Designing a nanobody against a Crocosphaera watsonii protein

The starting design is a nanobody that sits with all three CDR loops against its target, a peptidase C-terminal archaeal/bacterial domain-containing protein from Crocosphaera watsonii, possibly one domain of it. Structures and binding effects here are inferred by computation, not observed.

Target sequence: MGVLDKISNGGYRPSHDPVVNSLRDDSYRNGSISLDSGESYAIIGVCDEDCHDLDLHLYDGNGHLVDSDTSSDDTPIVQVSPRWSGSFRVKVSMPGCSDSPCYYGIGVFSR

Starting nanobody: QVQLVESGGGLVQPGGSLRLSCVASGFLSRDYVMNWFRQAPGKEREFVAGVFVILGATYYADSVKGRFTVSRDDAKNTVYLQMNSLKPEDTGVYYCKRKELGSRDELWGQGTQVTVSS

This is the structural model for those sequences.
Amino acid sequence: MGVLDKISNGGYRPSHDPVVNSLRDDSYRNGSISLDSGESYAIIGVCDEDCHDLDLHLYDGNGHLVDSDTSSDDTPIVQVSPRWSGSFRVKVSMPGCSDSPCYYGIGVFSR
Amino acid sequence: QVQLVESGGGLVQPGGSLRLSCVASGFLSRDYVMNWFRQAPGKEREFVAGVFVILGATYYADSVKGRFTVSRDDAKNTVYLQMNSLKPEDTGVYYCKRKELGSRDELWGQGTQVTVSS
Repeated sequence: MGVLDKISNGGYRPSHDPVVNSLRDDSYRNGSISLDSGESYAIIGVCDEDCHDLDLHLYDGNGHLVDSDTSSDDTPIVQVSPRWSGSFRVKVSMPGCSDSPCYYGIGVFSR
Repeated sequence: QVQLVESGGGLVQPGGSLRLSCVASGFLSRDYVMNWFRQAPGKEREFVAGVFVILGATYYADSVKGRFTVSRDDAKNTVYLQMNSLKPEDTGVYYCKRKELGSRDELWGQGTQVTVSS
């Protein structure tokens, strides 16, 4: 049973266009995302065959860490149910990429 | 066991088009990455294009952007590479490579020859 099936079975549906980009080994990138109150979000990361460790950190508009997934796998998931609509910051870190640069994708789902 | 078979290669004139297929068989999930690579005689194997199936998101090497398109038919467990506006520089053996998410095991197909010449 795959990650997509778990997301669908949880009632999540895509809420934003996916982001695809690349990172070098031991590097990171910040991006922003607008999230609405009254929704619950799951944000997932995936990376290519040369990437074996991808981390996500999610921060609110005041810079506070809301959730993170720094496990040593290539499919991190962070979640939030915002109290207020606003801009959140998603930090994507790639501590493990054996043939730099590695491609990664970010999916955002809501229910 | 999972097996990959590429097809659709051939001889084509510059400016022509080909569609390659990568058919997977065996026990499969939808949580995978599929990449296309190519290797010209005397050169290193190089990345061409890929897809994150869980997101439906594709990505491309700069040399093929705007000319090549990756697509899928999940019912047939097939990933396609549509190659348009082919150039002699696109000549080579094209391989598909599959990696299940959360695994370090790689699976390569045997390759299909694409030759672009007049």

Numbering runs sequentially along each chain, without an antibody scheme. In CDR2, Phe52, Ile54, Leu55 and Tyr59 cover a largely nonpolar target surface that includes Val20, Val46 and the Tyr103 strand. The binder's Asn35, Lys97 and Lys99 meet acidic loops around the target's Glu49 and Asp74, while CDR1 also reaches the target's N-terminus. Mutations always refer to the binder, and each trial is compared with the baseline, the best design so far.

1. What does Y59W + L101V do? It ranks far worse. In CDR2, Trp59 keeps tyrosine's contacts with the target's Val20 and Tyr103, but the shorter Val101 in CDR3 only grazes Asp74 and Thr75. Framework Phe47 also loses the target's Tyr103, perhaps because the bulkier ring disturbs nearby packing.

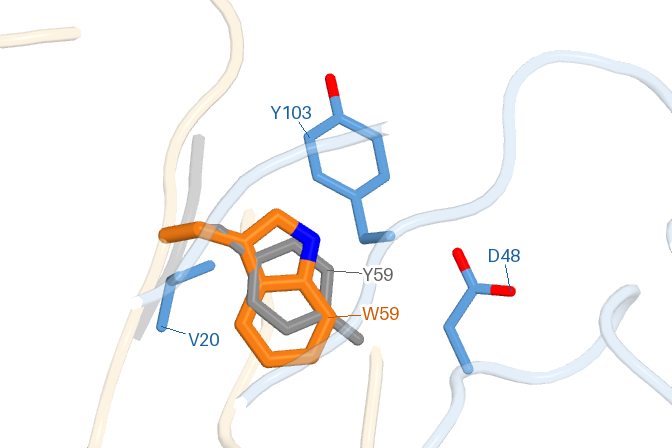
Y59W beside the target's Val20, Asp48 and Tyr103, with the old side chain gray, the new one orange and target residues blue. Dashes in these pictures mark polar contacts in a single prediction; some don't hold up in repeat predictions, and the text doesn't count them.

2. How does M34V + L101Y + R104G fare? It ranks better and becomes the baseline. Leu101 rested against the target's Thr75; tyrosine also reaches Val46 and Asp74 and hydrogen-bonds to the Cys47 backbone. A ring with a polar tip plausibly suits this mixed surface. Binder positions 34 and 104 make no steady contact, though their contribution cannot be excluded.

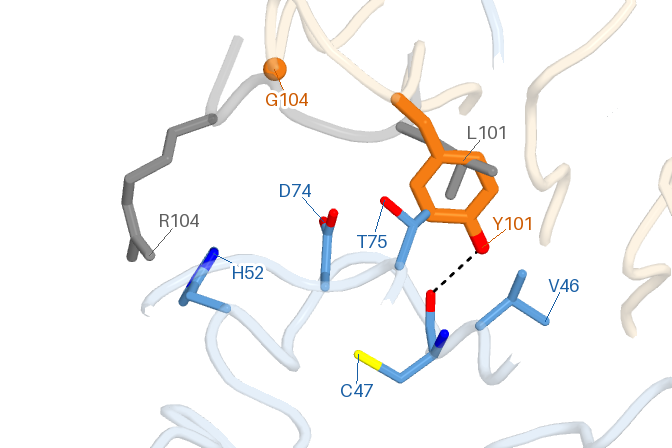
L101Y and R104G with the target's Val46, Cys47, His52, Asp74 and Thr75.

3. What follows from G56N + E106V? Predicted affinity increases, and both mutations are carried forward. CDR3's Glu106 hardly met the target's Glu49 and His52, whereas valine packs against Glu49. Removing a negative charge beside an acidic loop may help. Asn56 in CDR2, like the glycine before it, makes no lasting contact.

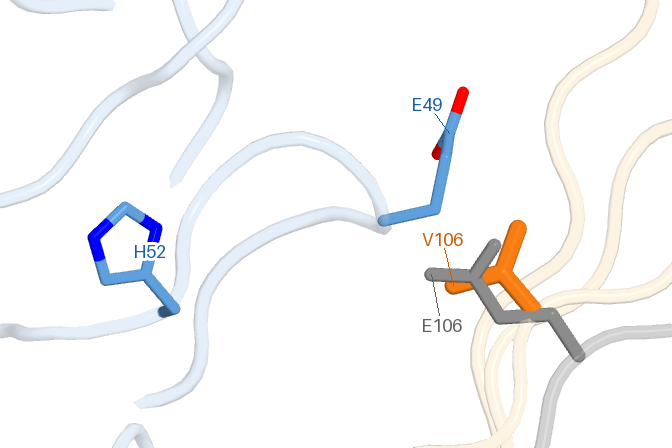
E106V near the target's Glu49 and His52.

4. What is the effect of F52W + I54T + K99H? The variant is far inferior by the score, and no reliable binding arrangement emerges. It alters the central CDR2 ring, a neighboring hydrophobic side chain and the lysine that binds the target's acidic loops, so the cause cannot be singled out.

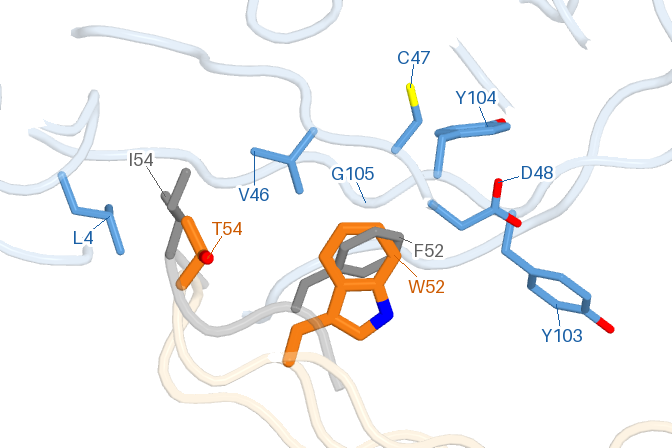
F52W and I54T with the target's Leu4, Val46 to Asp48 and Tyr103 to Gly105.

5. How does I54L + K99N compare? Predicted affinity decreases sharply. Lys99 hydrogen-bonded to the target's backbone at Cys47, Asp48 and Cys51 and formed a salt bridge with Asp74. Asparagine, shorter and uncharged, keeps only the packing against Glu49. Leu54 meanwhile trades the target's Val3 and Val46 for Leu4.

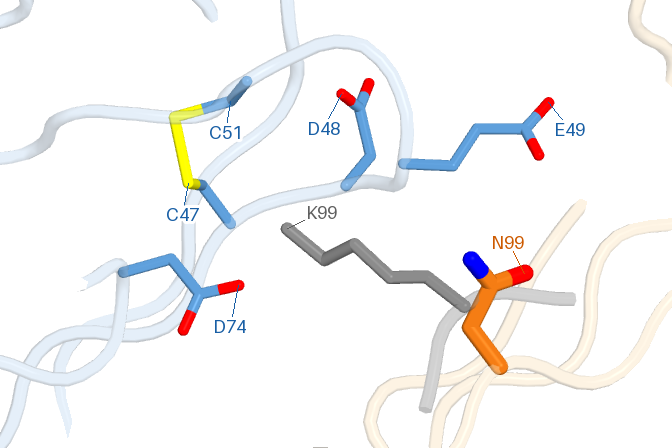
K99N with the target's Cys47, Asp48, Glu49, Cys51 and Asp74.

6. Where does F52Y + V106N rank? It ranks much worse. Phe52 lay across the target's Val20, Val46 to Asp48 and Tyr103 to Gly105, but tyrosine retains only the valines, suggesting little room for an added hydroxyl. Asn106 still touches the target's Glu49, while the binder's Asn35 loses its hydrogen bond there.

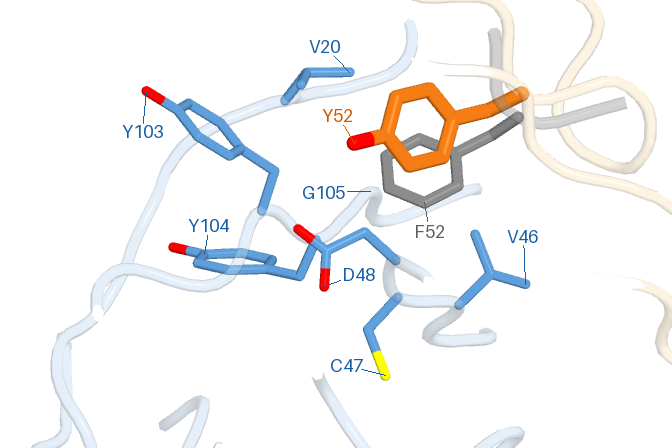
F52Y with the target's Val20, Val46 to Asp48 and Tyr103 to Gly105.

7. What happens with N35D + K99N? Predicted affinity decreases greatly. CDR1's Asn35 hydrogen-bonded to the target's Glu49, but aspartate makes no steady contact, as might be expected between like charges. Asn99 again lacks lysine's backbone bonds and salt bridge.

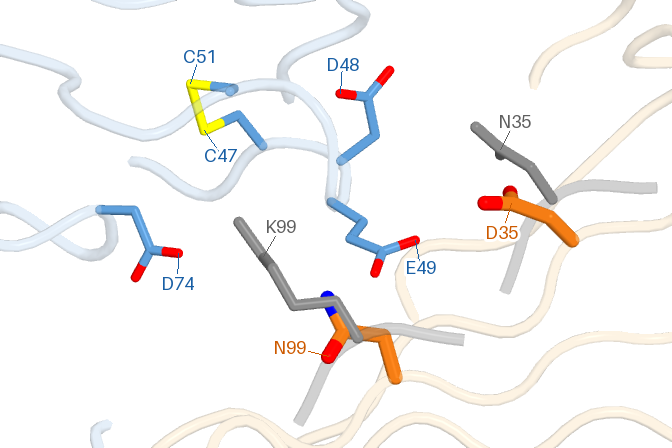
K99N and N35D with the target's Cys47, Asp48, Glu49, Cys51 and Asp74.

8. How does F52L + K99R perform? By the score, it is far inferior. Leu52 covers only the target's Val46, Cys47 and Tyr104. Arg99 preserves the Asp74 salt bridge and the Cys51 backbone bond but loses those to Cys47 and Asp48. Keeping hydrophobicity and charge is evidently not enough for this pair, so shape probably matters.

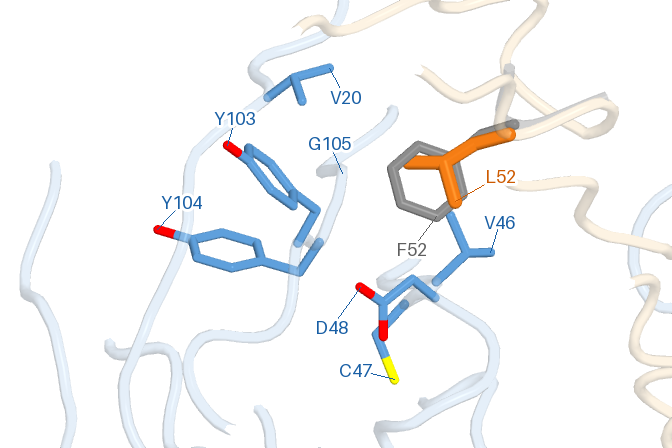
F52L with the target's Val20, Val46 to Asp48 and Tyr103 to Gly105.

9. What comes of F52L + Y101W? It ranks far worse, and the model cannot place it confidently on the target. Leucine lacks the broad face of Phe52, and tryptophan lacks the hydroxyl of Tyr101. Either change could matter, but there are no dependable contacts to show how.

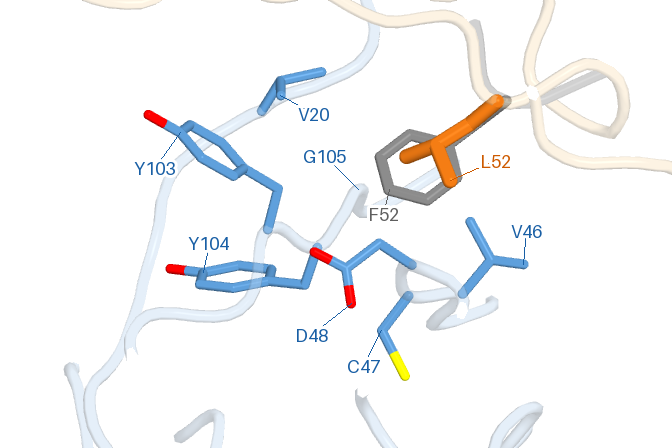
F52L amid the target's Val20, Val46 to Asp48 and Tyr103 to Gly105.

10. What does F52I + Y59F yield? Predicted affinity decreases steeply. Of the target surface that Phe52 covered, the branched isoleucine reaches only Val46. Phe59 keeps tyrosine's contacts with the target's Val20 and Tyr103, making position 52 the likelier cause.

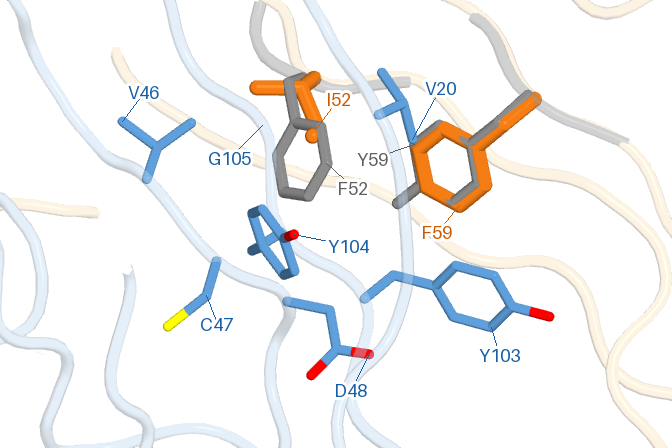
F52I and Y59F with the target's Val20, Val46 to Asp48 and Tyr103 to Gly105.

11. How does D31Y + L55F + Y101W rank? It ranks worse. Phe55 keeps leucine's contacts and adds the target's Ile44 and Phe109. However, Tyr31 in CDR1 gives up aspartate's hydrogen bond to the target's Val3 backbone, and Trp101 loses the one to Cys47. Both now touch the target's Leu4, but the extra packing may not repay the lost bonds.

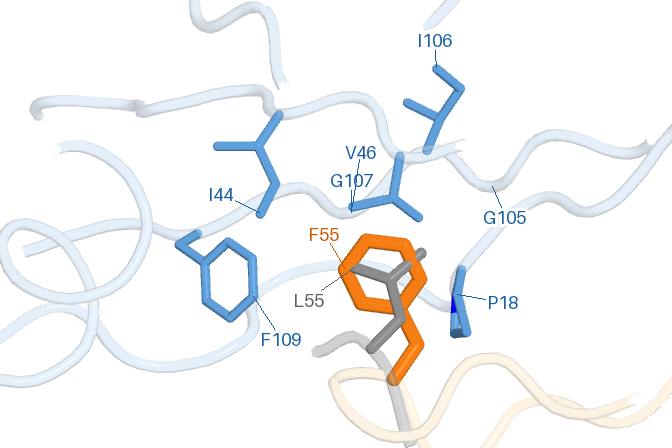
L55F with the target's Pro18, Ile44, Val46, Gly105 to Gly107 and Phe109.

12. What is the result of L28T + V106T? Predicted affinity is essentially unchanged, and the baseline stays. Position 28 in CDR1 has no steady contact before or after. Thr106 only brushes the target's Glu49, which suggests that valine's packing there is not essential.

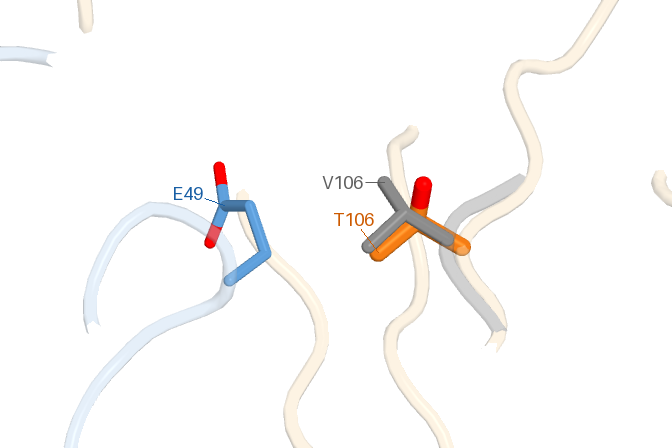
V106T beside the target's Glu49.

13. What does L55S + Y59L do? The variant is greatly inferior by the score, with no trustworthy model of the complex. Leu55 lay against the target's Pro18, Val46 and Gly105 to Gly107, a nonpolar patch that a small, polar serine would probably cover poorly. Position 59 loses its ring at the same time.

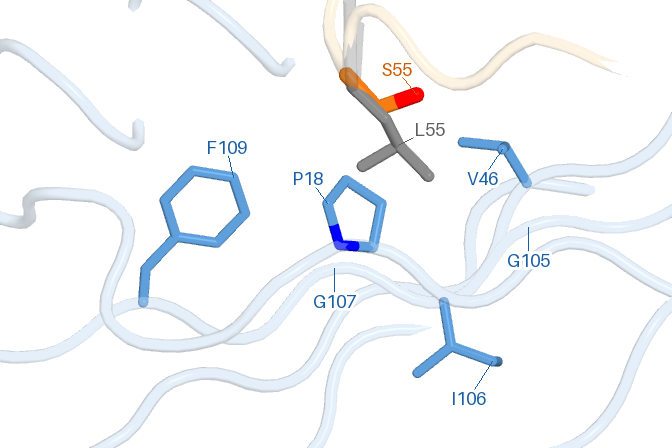
L55S overlaid on the baseline's pose, with the target's Pro18, Val46, Gly105 to Gly107 and Phe109.

14. How does A57M + Y59N fare? It ranks much worse. In CDR2, Met57 adds the target's Val20 to alanine's Pro18 contact. Asn59, though, scarcely reaches Val20 and loses Tyr103, and the binder's Phe52 loses Val20 and Gly105. The ring at 59 may help seat its neighbor.

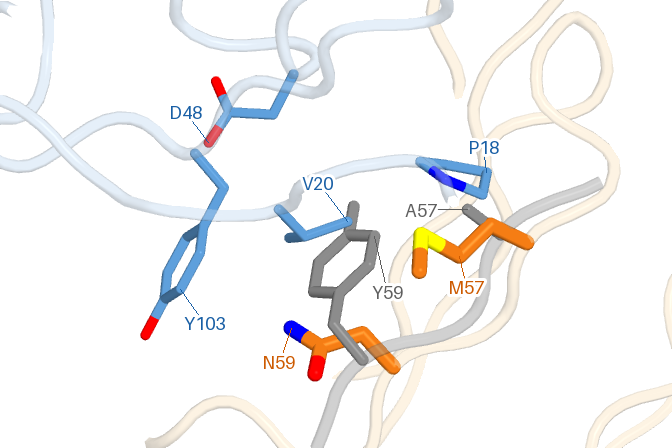
A57M and Y59N with the target's Pro18, Val20, Asp48 and Tyr103.

15. What follows from V33I + F52G + Y59L? Predicted affinity decreases drastically, and the binding position becomes uncertain. Isoleucine enlarges the CDR1 side chain that met the target's Asp48. Removing both CDR2 rings, with no side chain left at 52, seems the more serious change.

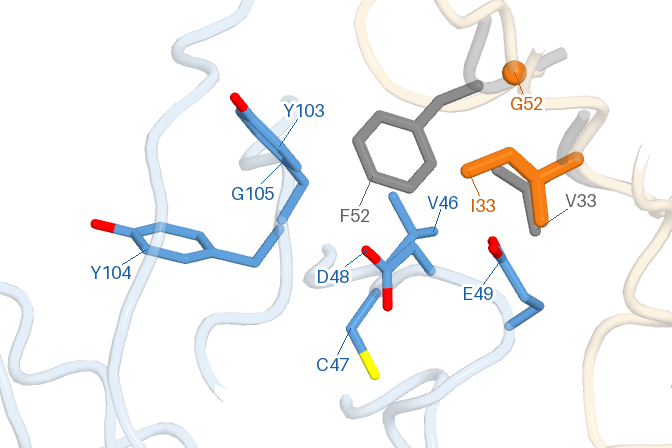
F52G and V33I overlaid on the baseline's pose, with the target's Val46 to Glu49 and Tyr103 to Gly105.

16. Where does F52Y + Y59G stand? By the score, it falls far below the baseline. Tyr52 contacts only the target's Val20 and Tyr104, again covering less than phenylalanine. Gly59 has no side chain to reach the target's Tyr103, and the binder's Asp31 loses its hold on the N-terminus.

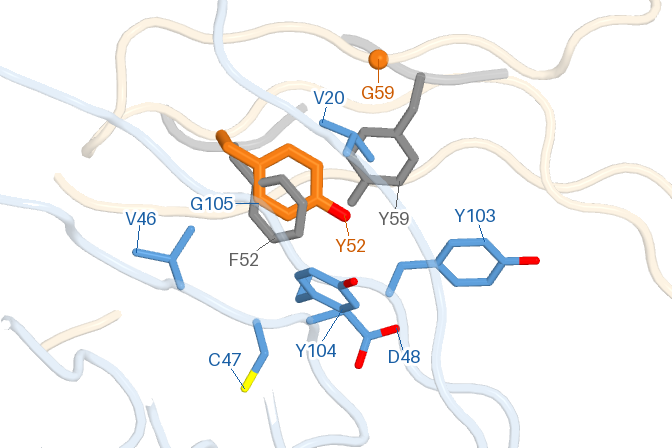
F52Y and Y59G with the target's Val20, Val46 to Asp48 and Tyr103 to Gly105.

17. What happens with R30Y + D31T + V33T in CDR1? It ranks worse. Tyr30 loses arginine's salt bridge to the target's Asp5, Thr31 loses the Val3 backbone bond, and Thr33 no longer packs against Asp48. The binder's Tyr32 gains backbone bonds to the target's Cys47 and Asp74, apparently too little compensation.

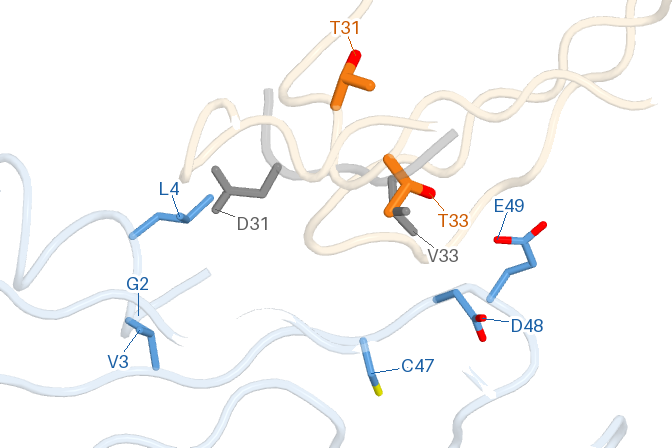
D31T and V33T with the target's Gly2 to Leu4 and Cys47 to Glu49.

18. How does L28T + E100D compare? It is superior by the score and becomes the baseline. Neither position steadily touches the target before or after, so direct contacts do not explain the gain. The binder's Val33 and Asn35 add contacts with the target's Glu49, and Asp31 with Leu4, perhaps through a subtle adjustment of the loops.

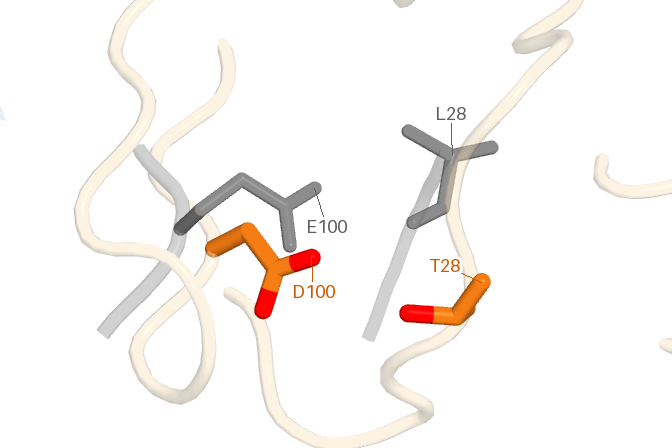
L28T and E100D, with no target residue near enough to draw.

19. What is the effect of D31Y + K99H? Predicted affinity decreases sharply. Tyr31 keeps the target's Leu4 and adds a hydrogen bond to Ser8, but the nanobody shifts position. His99, shorter than lysine and mostly uncharged, keeps Glu49 while losing the backbone bonds and the Asp74 salt bridge.

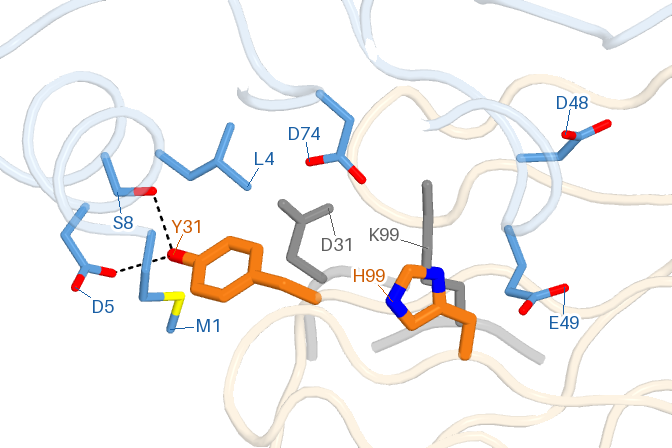
K99H and D31Y with the target's Met1, Leu4, Asp5, Ser8, Asp48, Glu49 and Asp74.

The best design overall comes from trial 18 and carries L28T + M34V + G56N + E100D + L101Y + R104G + E106V. It ranks far better than the start, and its interface is predicted with confidence.

Final nanobody: QVQLVESGGGLVQPGGSLRLSCVASGFTSRDYVVNWFRQAPGKEREFVAGVFVILNATYYADSVKGRFTVSRDDAKNTVYLQMNSLKPEDTGVYYCKRKDYGSGDVLWGQGTQVTVSS

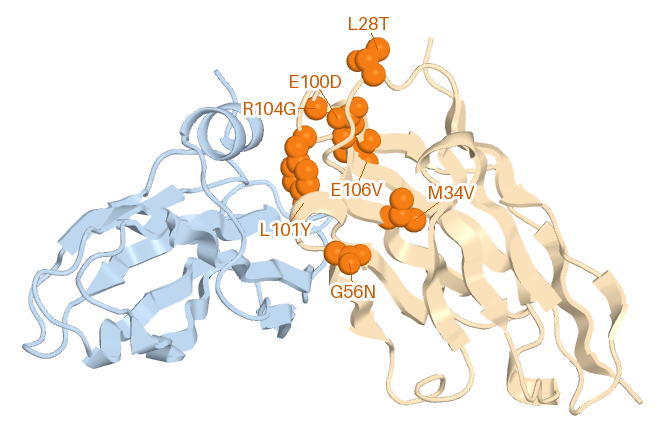
The final complex, with the target pale blue, the binder pale orange and side chains that differ from the start as orange spheres.

The predictions favor a binder that covers the target's nonpolar strands and complements its acidic loops, although no mutation was tested alone. On the strands, they favor Phe52 at the center, hydrophobic Ile54 and Leu55 beside it, and Tyr59 against the target's Val20 and Tyr103. At the loops, they favor Lys99 for its reach and charge, neutral Asn35 for hydrogen bonds, Lys97 for a salt bridge to the target's Asp50, and Tyr101 for packing plus a backbone bond. Every variant replacing Phe52, Tyr59 or Lys99 ranks far worse, even with similar side chains. The predictions also argue against negative charge next to the target's Glu49, small polar residues on its nonpolar patch, and added bulk that costs hydrogen bonds.